# Fitting a helical minibinder to a DUF985 protein

This site on a bacterial DUF985 domain-containing protein poses a mixed chemical problem. Prolines, leucines and aromatic rings lie across its strands, loops and helices, with charged side chains close by. A binder has to cover the nonpolar surface while leaving the polar groups either a partner or access to water. The candidate is a helical minibinder of 80 residues.

Target sequence: MDTKEDIIKKLGLLPLPGEGGYYRETYRSGATVDAKSVGIDAEGRRSVGTAIFYLVGPDEFSALHRLKTDELFHFYAGDPVEMLQISEDGTVKKVLLGPDVLSGHEPQVLVQAGVWQGTRLQGRGSWALLGTTMAPGFEFSDFELGARKALTARYPKLTADIERFTRSE

Starting binder: SRALLERLKAKMREYYAEYKAVADTGTDPPELAKVEDQMKQWWRMFIKIYLQMKIEDGETEGLEEDKAELLALLDELFNQ

Co-folded model of the target and the binder:
């Protein structure tokens, strides 16, 4: 049985500050587009697409954050992952990423631009290896980490969910 | 508070050690430079988030000193 540490070493994964988990960007298109010409409310250019590995273990989670571009999640291996999505208007979507399509797992999940997203292992899982692709690709200026205090003030009826997907300090 | 700042600095050092372990496993020089640049950008972004959180909590005393300490640590770790 592979350990989280073995996968980190094998794939060269790096710890992800703030959000949590481990990642490595494996693809970045050399082609670029102007952000506004494709409907992104941002300045500058964006790669046509990027891809990463993302690994989460039992001692971490992907804290709530949002991006200005769409992110497509792909389940590769390991244990199921619960995902929380919170739209700007407070609408919640809960998804279970996993390989068992016939049992209600979603092996591929879209997170639309502007949607708060967080992921963590379901229950007592050991690890999950995901991939994400973004089109247009990831830029640091598009990333916003969700603050627990601000999010619970904005979405008070979601306080329990937000607390499970944020850090207190 | 000073305790929170010191915990953040310790985490930066911990993450740097993990990054170096990956970098030392034979990553090609151009790819290594890319990884280093991305890690620097992630840390600069997280430092901004930390500072913004302090502002939103009304903890603005010493904020420029905190920023200077965190940026100096980042330079120390990644410019060696």
């Amino acid at each position: 049985m592979d350990t989280k540490e073995d996968i980190i070493k094998k794939l060269g994964l790096l710890p992800l500050p703030g959000e949590g988990g481990y990642y490595r960007e494996t693809y970045r298109s050399g082609a670029t587009v102007d952000a506004k010409s494709v409907g992104i409310d941002a300045e500058g250019r964006r790669s046509v697409g990027t891809a990463i590995f993302y690994l989460v273990g039992p001692d971490e989670f992907s804290a709530l954050h949002r991006l200005k571009t769409d992110e497509l999640f792909h389940f590769y291996a390991g244990d199921p992952v619960e995902m929380l999505q919170i739209s700007e208007d407070g609408t919640v979507k809960k998804v279970l990423l996993g390989p068992d399509v016939l049992s209600g797992h979603e092996p591929q999940v879209l997170v639309q631009a502007g949607v708060w997203q967080g992921t963590r292992l379901q229950g007592r899982g050991s690890w999950a290896l995901l991939g994400t692709t973004m089109a247009p690709g990831f830029e640091f200026s598009d990333f916003e980490l969700g603050a627990r205090k601000a999010l619970t003030a904005r979405y008070p009826k979601l306080t329990a969910d937000i607390e499970r997907f944020t850090r207190s300090e | 508070s000073r305790a929170l700042l010191e915990r953040l600095k310790a985490k930066m050092r911990e993450y740097y050690a993990e990054y170096k372990a990956v970098a030392d496993t034979g990553t090609d020089p151009p790819e290594l430079a890319k990884v280093e640049d991305q890690m620097k950008q992630w840390w600069r972004m997280f430092i901004k988030i930390y500072l913004q959180m302090k502002i939103e909590d009304g903890e603005t005393e010493g904020l420029e000193e905190d920023k200077a300490e965190l940026l100096a640590l980042l330079d120390e770790l990644f410019n060696q």

Every structure here is predicted, and every effect on binding is computed from those models rather than measured. Each step is made on the working design, the best variant so far, and compared with it.

## The central face of helices 1 and 2

Step 1 combines Q38L and M45F in helix 2, and the variant ranks lower. In the starting binder, Gln38 hydrogen-bonds to target Glu25, and Met45 rests against target Phe140 and Phe143. Leucine cannot make that hydrogen bond, and a rigid phenyl ring may fit poorly where methionine can bend. The variant has no reliably predicted binding mode, so either explanation is an inference.

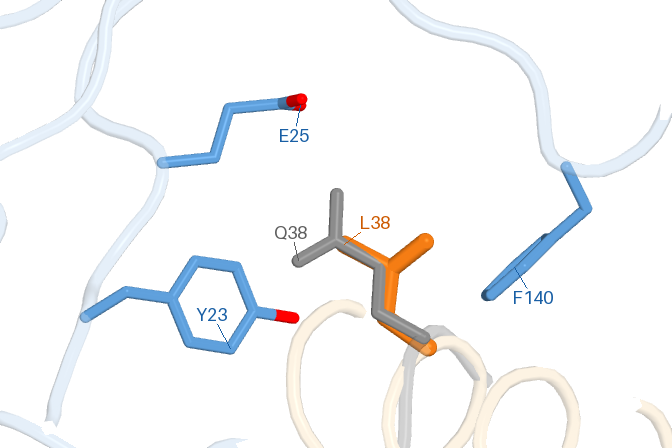
Q38L near target Tyr23, Glu25 and Phe140, with the old side chain gray, the new one orange and the target's residues blue. The close-ups each come from a single predicted structure, whose polar contacts are dashed; the discussion ignores those that don't recur across predictions.

Step 2 pairs Y15M in helix 1 with W43I in helix 2. Predicted affinity falls. Binder Tyr15 lies along target Pro15, Leu16 and Pro17, and binder Trp43 also meets Pro17. Aromatic faces pack well against proline, so removing both rings may strip cover from this stretch. The new complex is too uncertain to show which loss matters more.

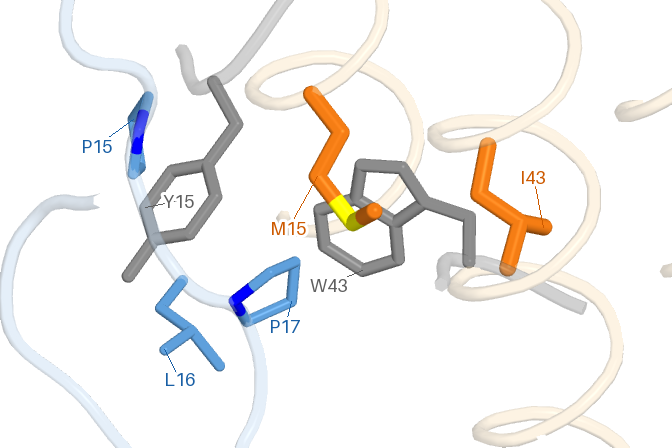
Y15M and W43I beside target Pro15, Leu16 and Pro17.

With Y15H and Q41E, step 3 ranks about level, and the starting sequence remains the working design. Binder His15 keeps both target prolines but gives up Leu16, while binder Glu41 touches target Phe140 as the glutamine does. The salt bridge from binder Glu31 to target Arg24 disappears, as does the contact of binder Met39 with target Pro17, at little net cost. A smaller ring seems adequate at position 15.

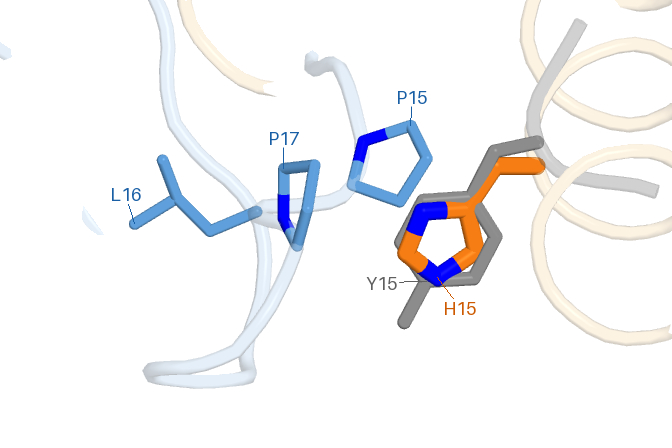
Y15H with target Pro15, Leu16 and Pro17.

Step 4 introduces W42V and W43M, and predicted affinity falls steeply. Binder Trp42 nestles among target Leu16, Pro17, Tyr23, Phe138, Phe140 and Phe143, and hydrogen-bonds to Tyr23. Valine can neither span that space nor donate a side-chain hydrogen bond. This is a likely cause, although the neighbouring tryptophan changes too and no dependable structure emerges.

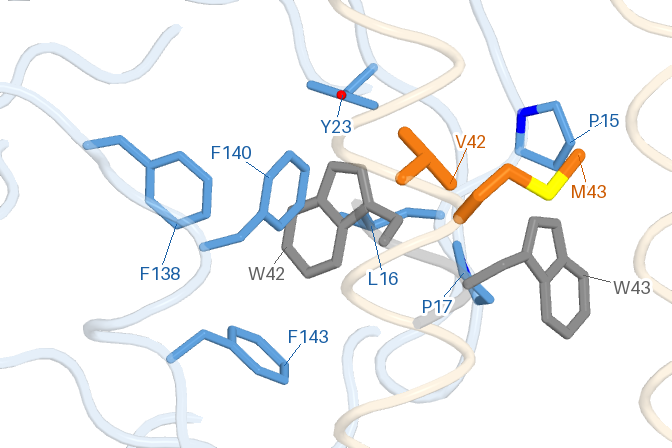
W42V and W43M among target Pro15, Leu16, Pro17, Tyr23, Phe138, Phe140 and Phe143.

In step 5, E18D in helix 1 and E31F in helix 2 together rank lower. Binder Glu18 leans on target Pro15 and Tyr22, and binder Glu31 pairs with target Arg24. Aspartate keeps the charge with less reach, while phenylalanine gives up the salt bridge. Step 3 loses that bridge with little net effect, so its loss may not be the whole explanation. The variant's placement on the target is unresolved.

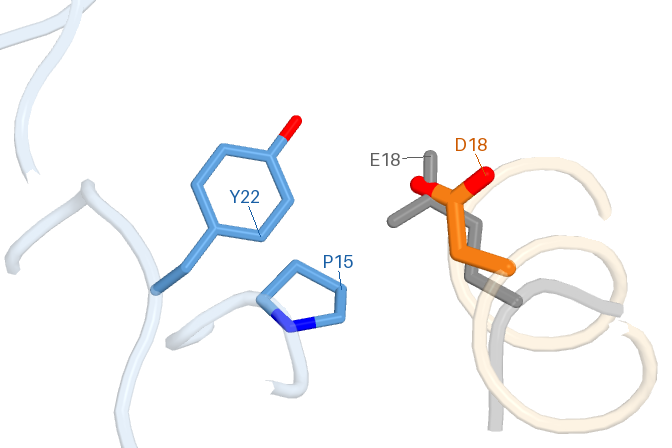
E18D next to target Pro15 and Tyr22.

## Helix 2 and the target's phenylalanines

Step 6 makes the single substitution M45I, which ranks higher and gives a new working design. Binder Ile45 meets the same target rings as methionine, Phe140 and Phe143. Elsewhere, binder Gln38 gains contact with target Phe140 and binder Met53 with target Glu169, while binder Tyr19 leaves target Leu14. With its partners unchanged, isoleucine plausibly helps through shape: it is compact and has less flexibility to lose on packing.

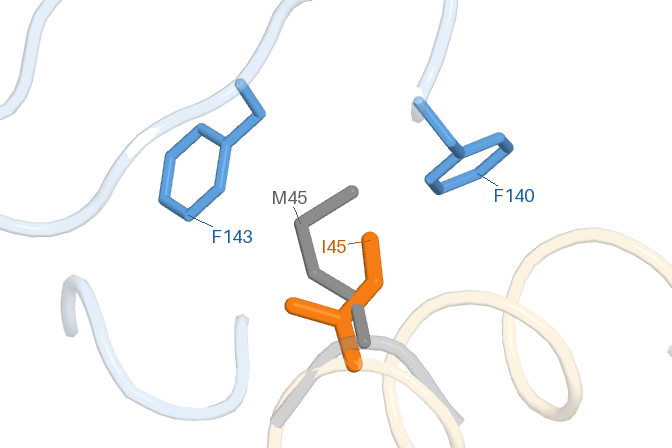
M45I against target Phe140 and Phe143.

Q38F and Q41V follow in step 7, and the result ranks far lower. In the working design both glutamines touch target Phe140, and Gln38 also hydrogen-bonds to target Tyr23 and Glu25. Phenylalanine adds bulk without those polar groups, and valine is shorter than glutamine and less suited to a helix. No trustworthy arrangement is predicted. Together with step 1, this suggests keeping position 38 polar, though neither step changes it alone.

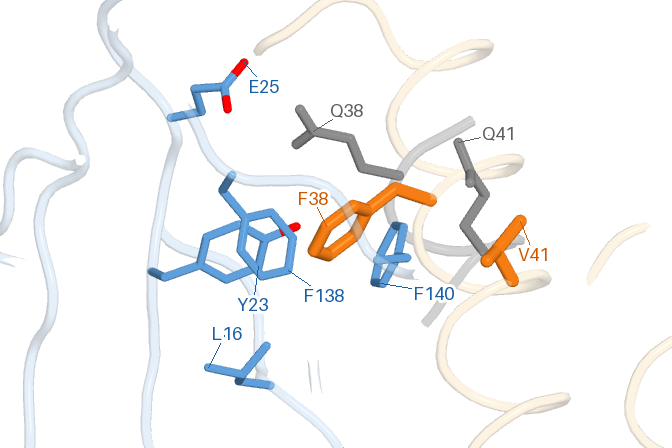
Q38F and Q41V with target Leu16, Tyr23, Glu25, Phe138 and Phe140.

Step 8 tests W42L alone. Predicted affinity drops sharply, and the binder can no longer be placed with confidence. This isolates binder position 42 as step 4 cannot. Leucine is nonpolar and comfortable in a helix, so those properties are not enough. The pocket probably needs the broad indole ring, its hydrogen bond to target Tyr23, or both.

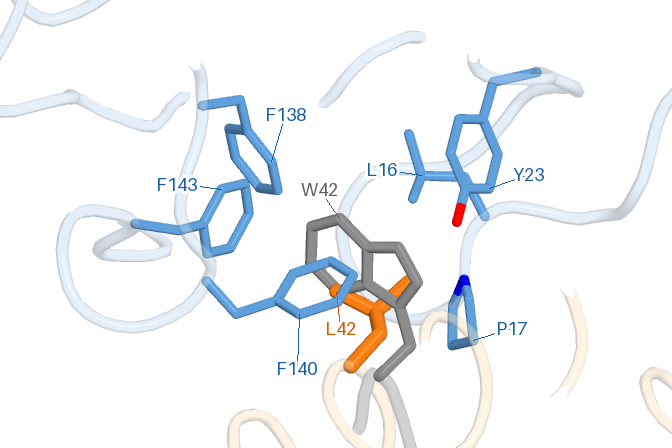
W42L amid target Leu16, Pro17, Tyr23, Phe138, Phe140 and Phe143.

## The binder's loop and the margins of the site

Step 9 places G26I in the loop after helix 1, and predicted affinity rises substantially, so the substitution is carried forward. Binder Gly26 has no consistent target contact, and Ile26 only grazes target Arg24. In the new model, binder Lys34 gains a salt bridge to target Glu25, and binder Glu18 settles against target Tyr22. The direct contact does not explain so large a gain. Replacing a flexible glycine may restrain the loop and help position the helices.

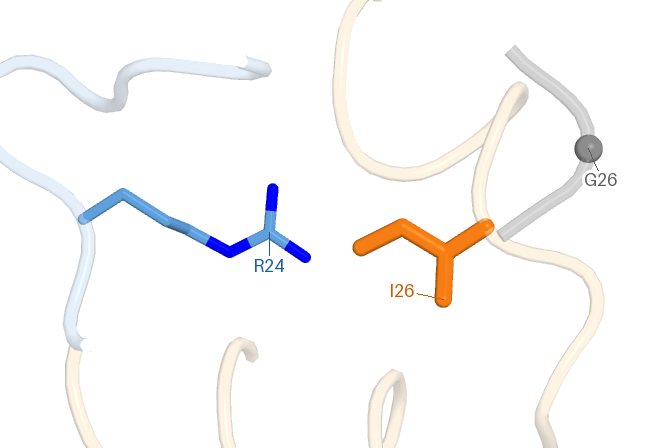
G26I near target Arg24, with the old binder laid onto the new pose.

Step 10 brings L8R in helix 1 and I49Q in helix 2. The pair ranks higher, and both join the working design. Binder Leu8 has no stable partner on the target, whereas Arg8 just reaches target Glu169. Binder Gln49 retains the isoleucine's contact with target Leu145, and binder Glu56 now meets target Lys149. A positive charge near the acidic end of the target chain may help, as may a polar side chain at the margin, but their shares cannot be separated.

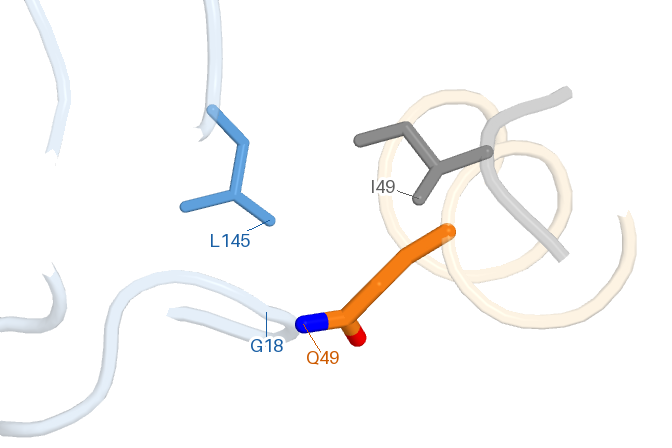
I49Q with target Gly18 and Leu145.

## The outer surface and the proline stretch

N79A, near the end of helix 3, leaves the ranking essentially unchanged in step 11 and is not kept. Neither asparagine nor alanine holds a contact with the target from this position, which fits the neutral result.

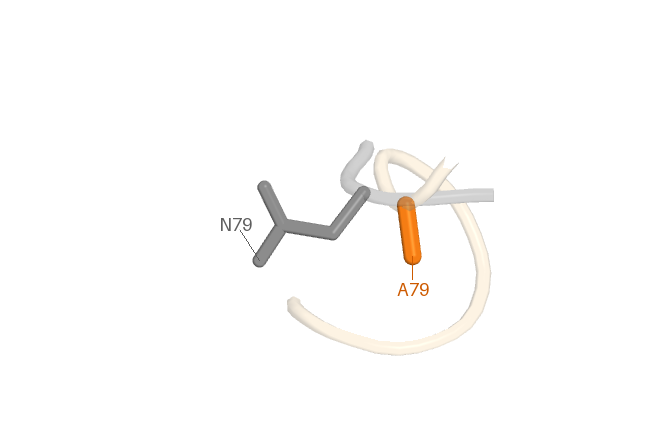
N79A, with no target residue close enough to be drawn.

Step 12 applies M39Q and M53S in helix 2, and predicted affinity holds steady. Binder Met39 covers target Leu14, Pro15 and Pro17, while Gln39 instead hydrogen-bonds to the Pro15 backbone. Binder Ser53 keeps target Glu169 but loses Ser168. Binder Arg8 and Gln49 gain hydrogen bonds to the backbone of target Glu169, as binder Trp43 and Phe46 lose target Pro17 and Gly18, respectively. New polar contacts appear to offset lost packing, and the working design keeps both methionines.

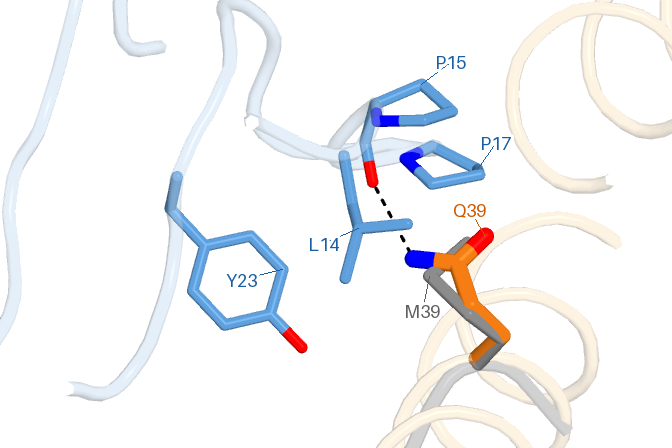
M39Q beside target Leu14, Pro15, Pro17 and Tyr23.

Step 13, P30A, ranks about the same and is also set aside. This binder position opens helix 2 and has no lasting target contact with either side chain. Proline is well tolerated in the first turn of a helix, so alanine may have little strain to relieve.

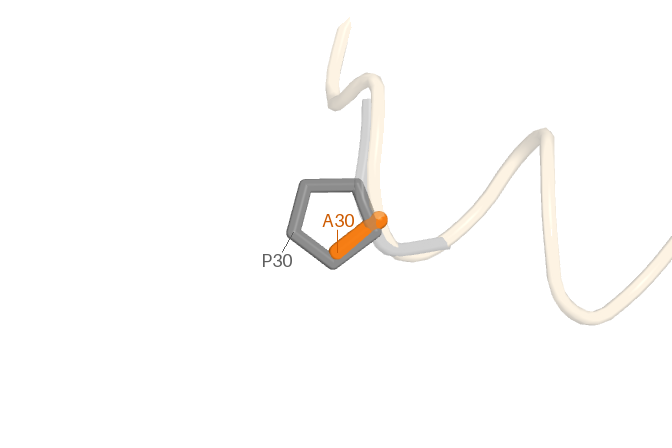
P30A, with no target residue near enough to appear.

## Along helix 1 and its neighbours

In step 14, L4R and W43F raise predicted affinity, and both are retained. Binder Leu4 simply rests against target Glu169, whereas Arg4 forms a salt bridge with it and hydrogen-bonds to the backbone of target Ser168. Binder Phe43 preserves the aromatic contact with target Pro17, and binder Glu56 gains a hydrogen bond to the backbone of target Lys149. Charge pairing is an appealing explanation, but the smaller ring at position 43 could also contribute.

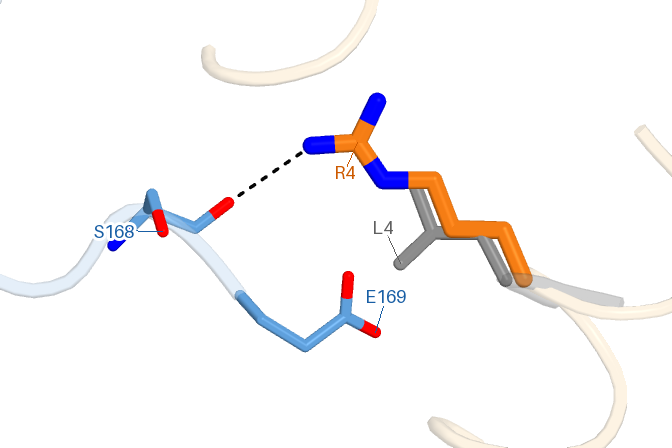
L4R with target Ser168 and Glu169.

Step 15 tries Y15Q with I26L and ranks level with the working design, which stays as it is. Binder Gln15 lies against target Pro15 and Pro17 as tyrosine does, and binder Leu26 brushes target Arg24 as lightly as isoleucine. Binder Glu56 loses its hydrogen bond to the backbone of target Lys149. Position 15 apparently does not require a ring, nor position 26 isoleucine in particular.

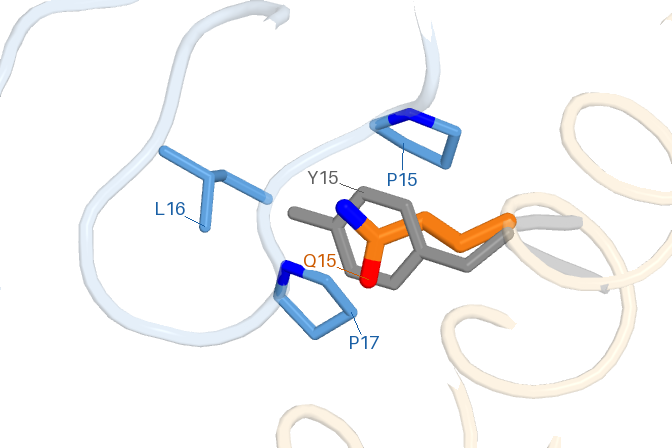
Y15Q alongside target Pro15, Leu16 and Pro17.

Step 16 combines Y15D with E31P and ranks much lower, so neither is kept. Binder Asp15 only skims target Pro17 and Gly18, in place of tyrosine's packing against both prolines, and binder Pro31 loses the salt bridge to target Arg24. Helix 1 seems to shift: binder Arg4 loses its hydrogen bond to target Ser168, and binder Arg7 its salt bridge to target Glu169. Binder Val22 moves from target Gly12 to Pro15, while binder Tyr19 and Ile26 pick up target Leu14 and Gly12, respectively. A short, charged side chain probably suits the prolines poorly, and a second consecutive proline may distort the start of helix 2. Either could drive the fall.

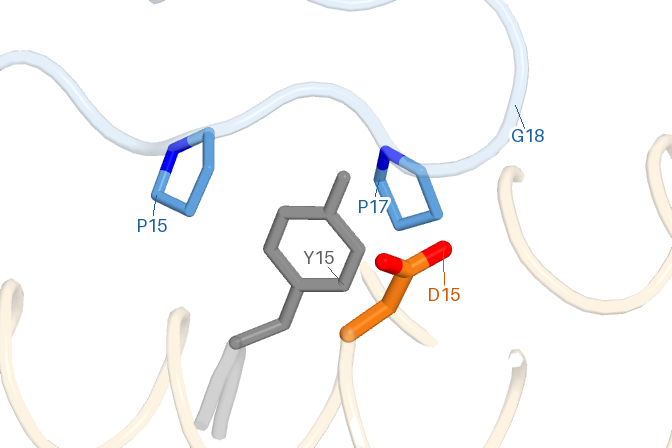
Y15D near target Pro15, Pro17 and Gly18.

## The whole interface

The best design overall is the one from step 14, carrying L4R, L8R, G26I, W43F, M45I and I49Q. It ranks far higher than the start, and its interface is predicted with confidence.

Final binder: SRARLERRKAKMREYYAEYKAVADTITDPPELAKVEDQMKQWFRIFIKQYLQMKIEDGETEGLEEDKAELLALLDELFNQ

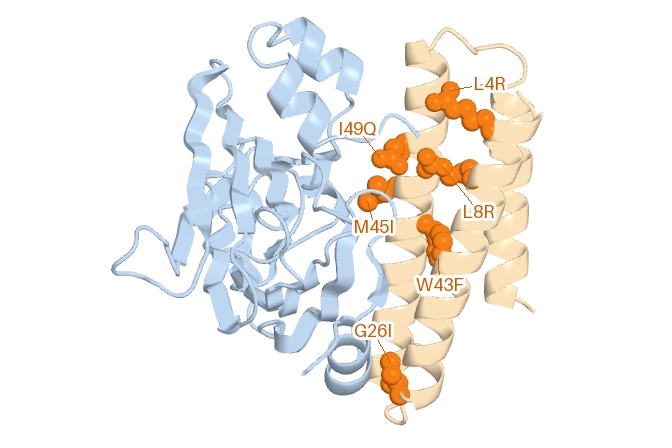
The whole final complex, with the target pale blue, the binder pale orange and the side chains that differ from the start as orange spheres.

The predictions favor a binder centred on tryptophan at position 42, set among the target's aromatic rings and hydrogen-bonded to target Tyr23. Beside it, they prefer isoleucine to methionine at binder position 45, against target Phe140 and Phe143. In the best design, binder Tyr15, Met39, Phe43 and Phe46 cover the target's proline stretch. There is some latitude here: paired substitutions tolerate histidine or glutamine at position 15 and glutamine at 39. In the binder's loop, isoleucine at 26 is strongly favored over glycine, and leucine appears comparable.

Around this centre, the models favor polar and complementary charged side chains. Binder Gln38 hydrogen-bonds to target Tyr23, and binder Gln49 suffices against target Leu145. Binder Arg4 and Arg7 pair with target Glu169, binder Glu31 and Lys34 with target Arg24 and Glu25, and binder Asp57 with target Lys149.

The clearest thing to avoid is a smaller aliphatic residue at binder position 42. On the weaker evidence of paired substitutions, the predictions also disfavor nonpolar residues at 38, removing the rings at 15 and 43 together, and combining aspartate at 15 or 18 with the replacement of Glu31.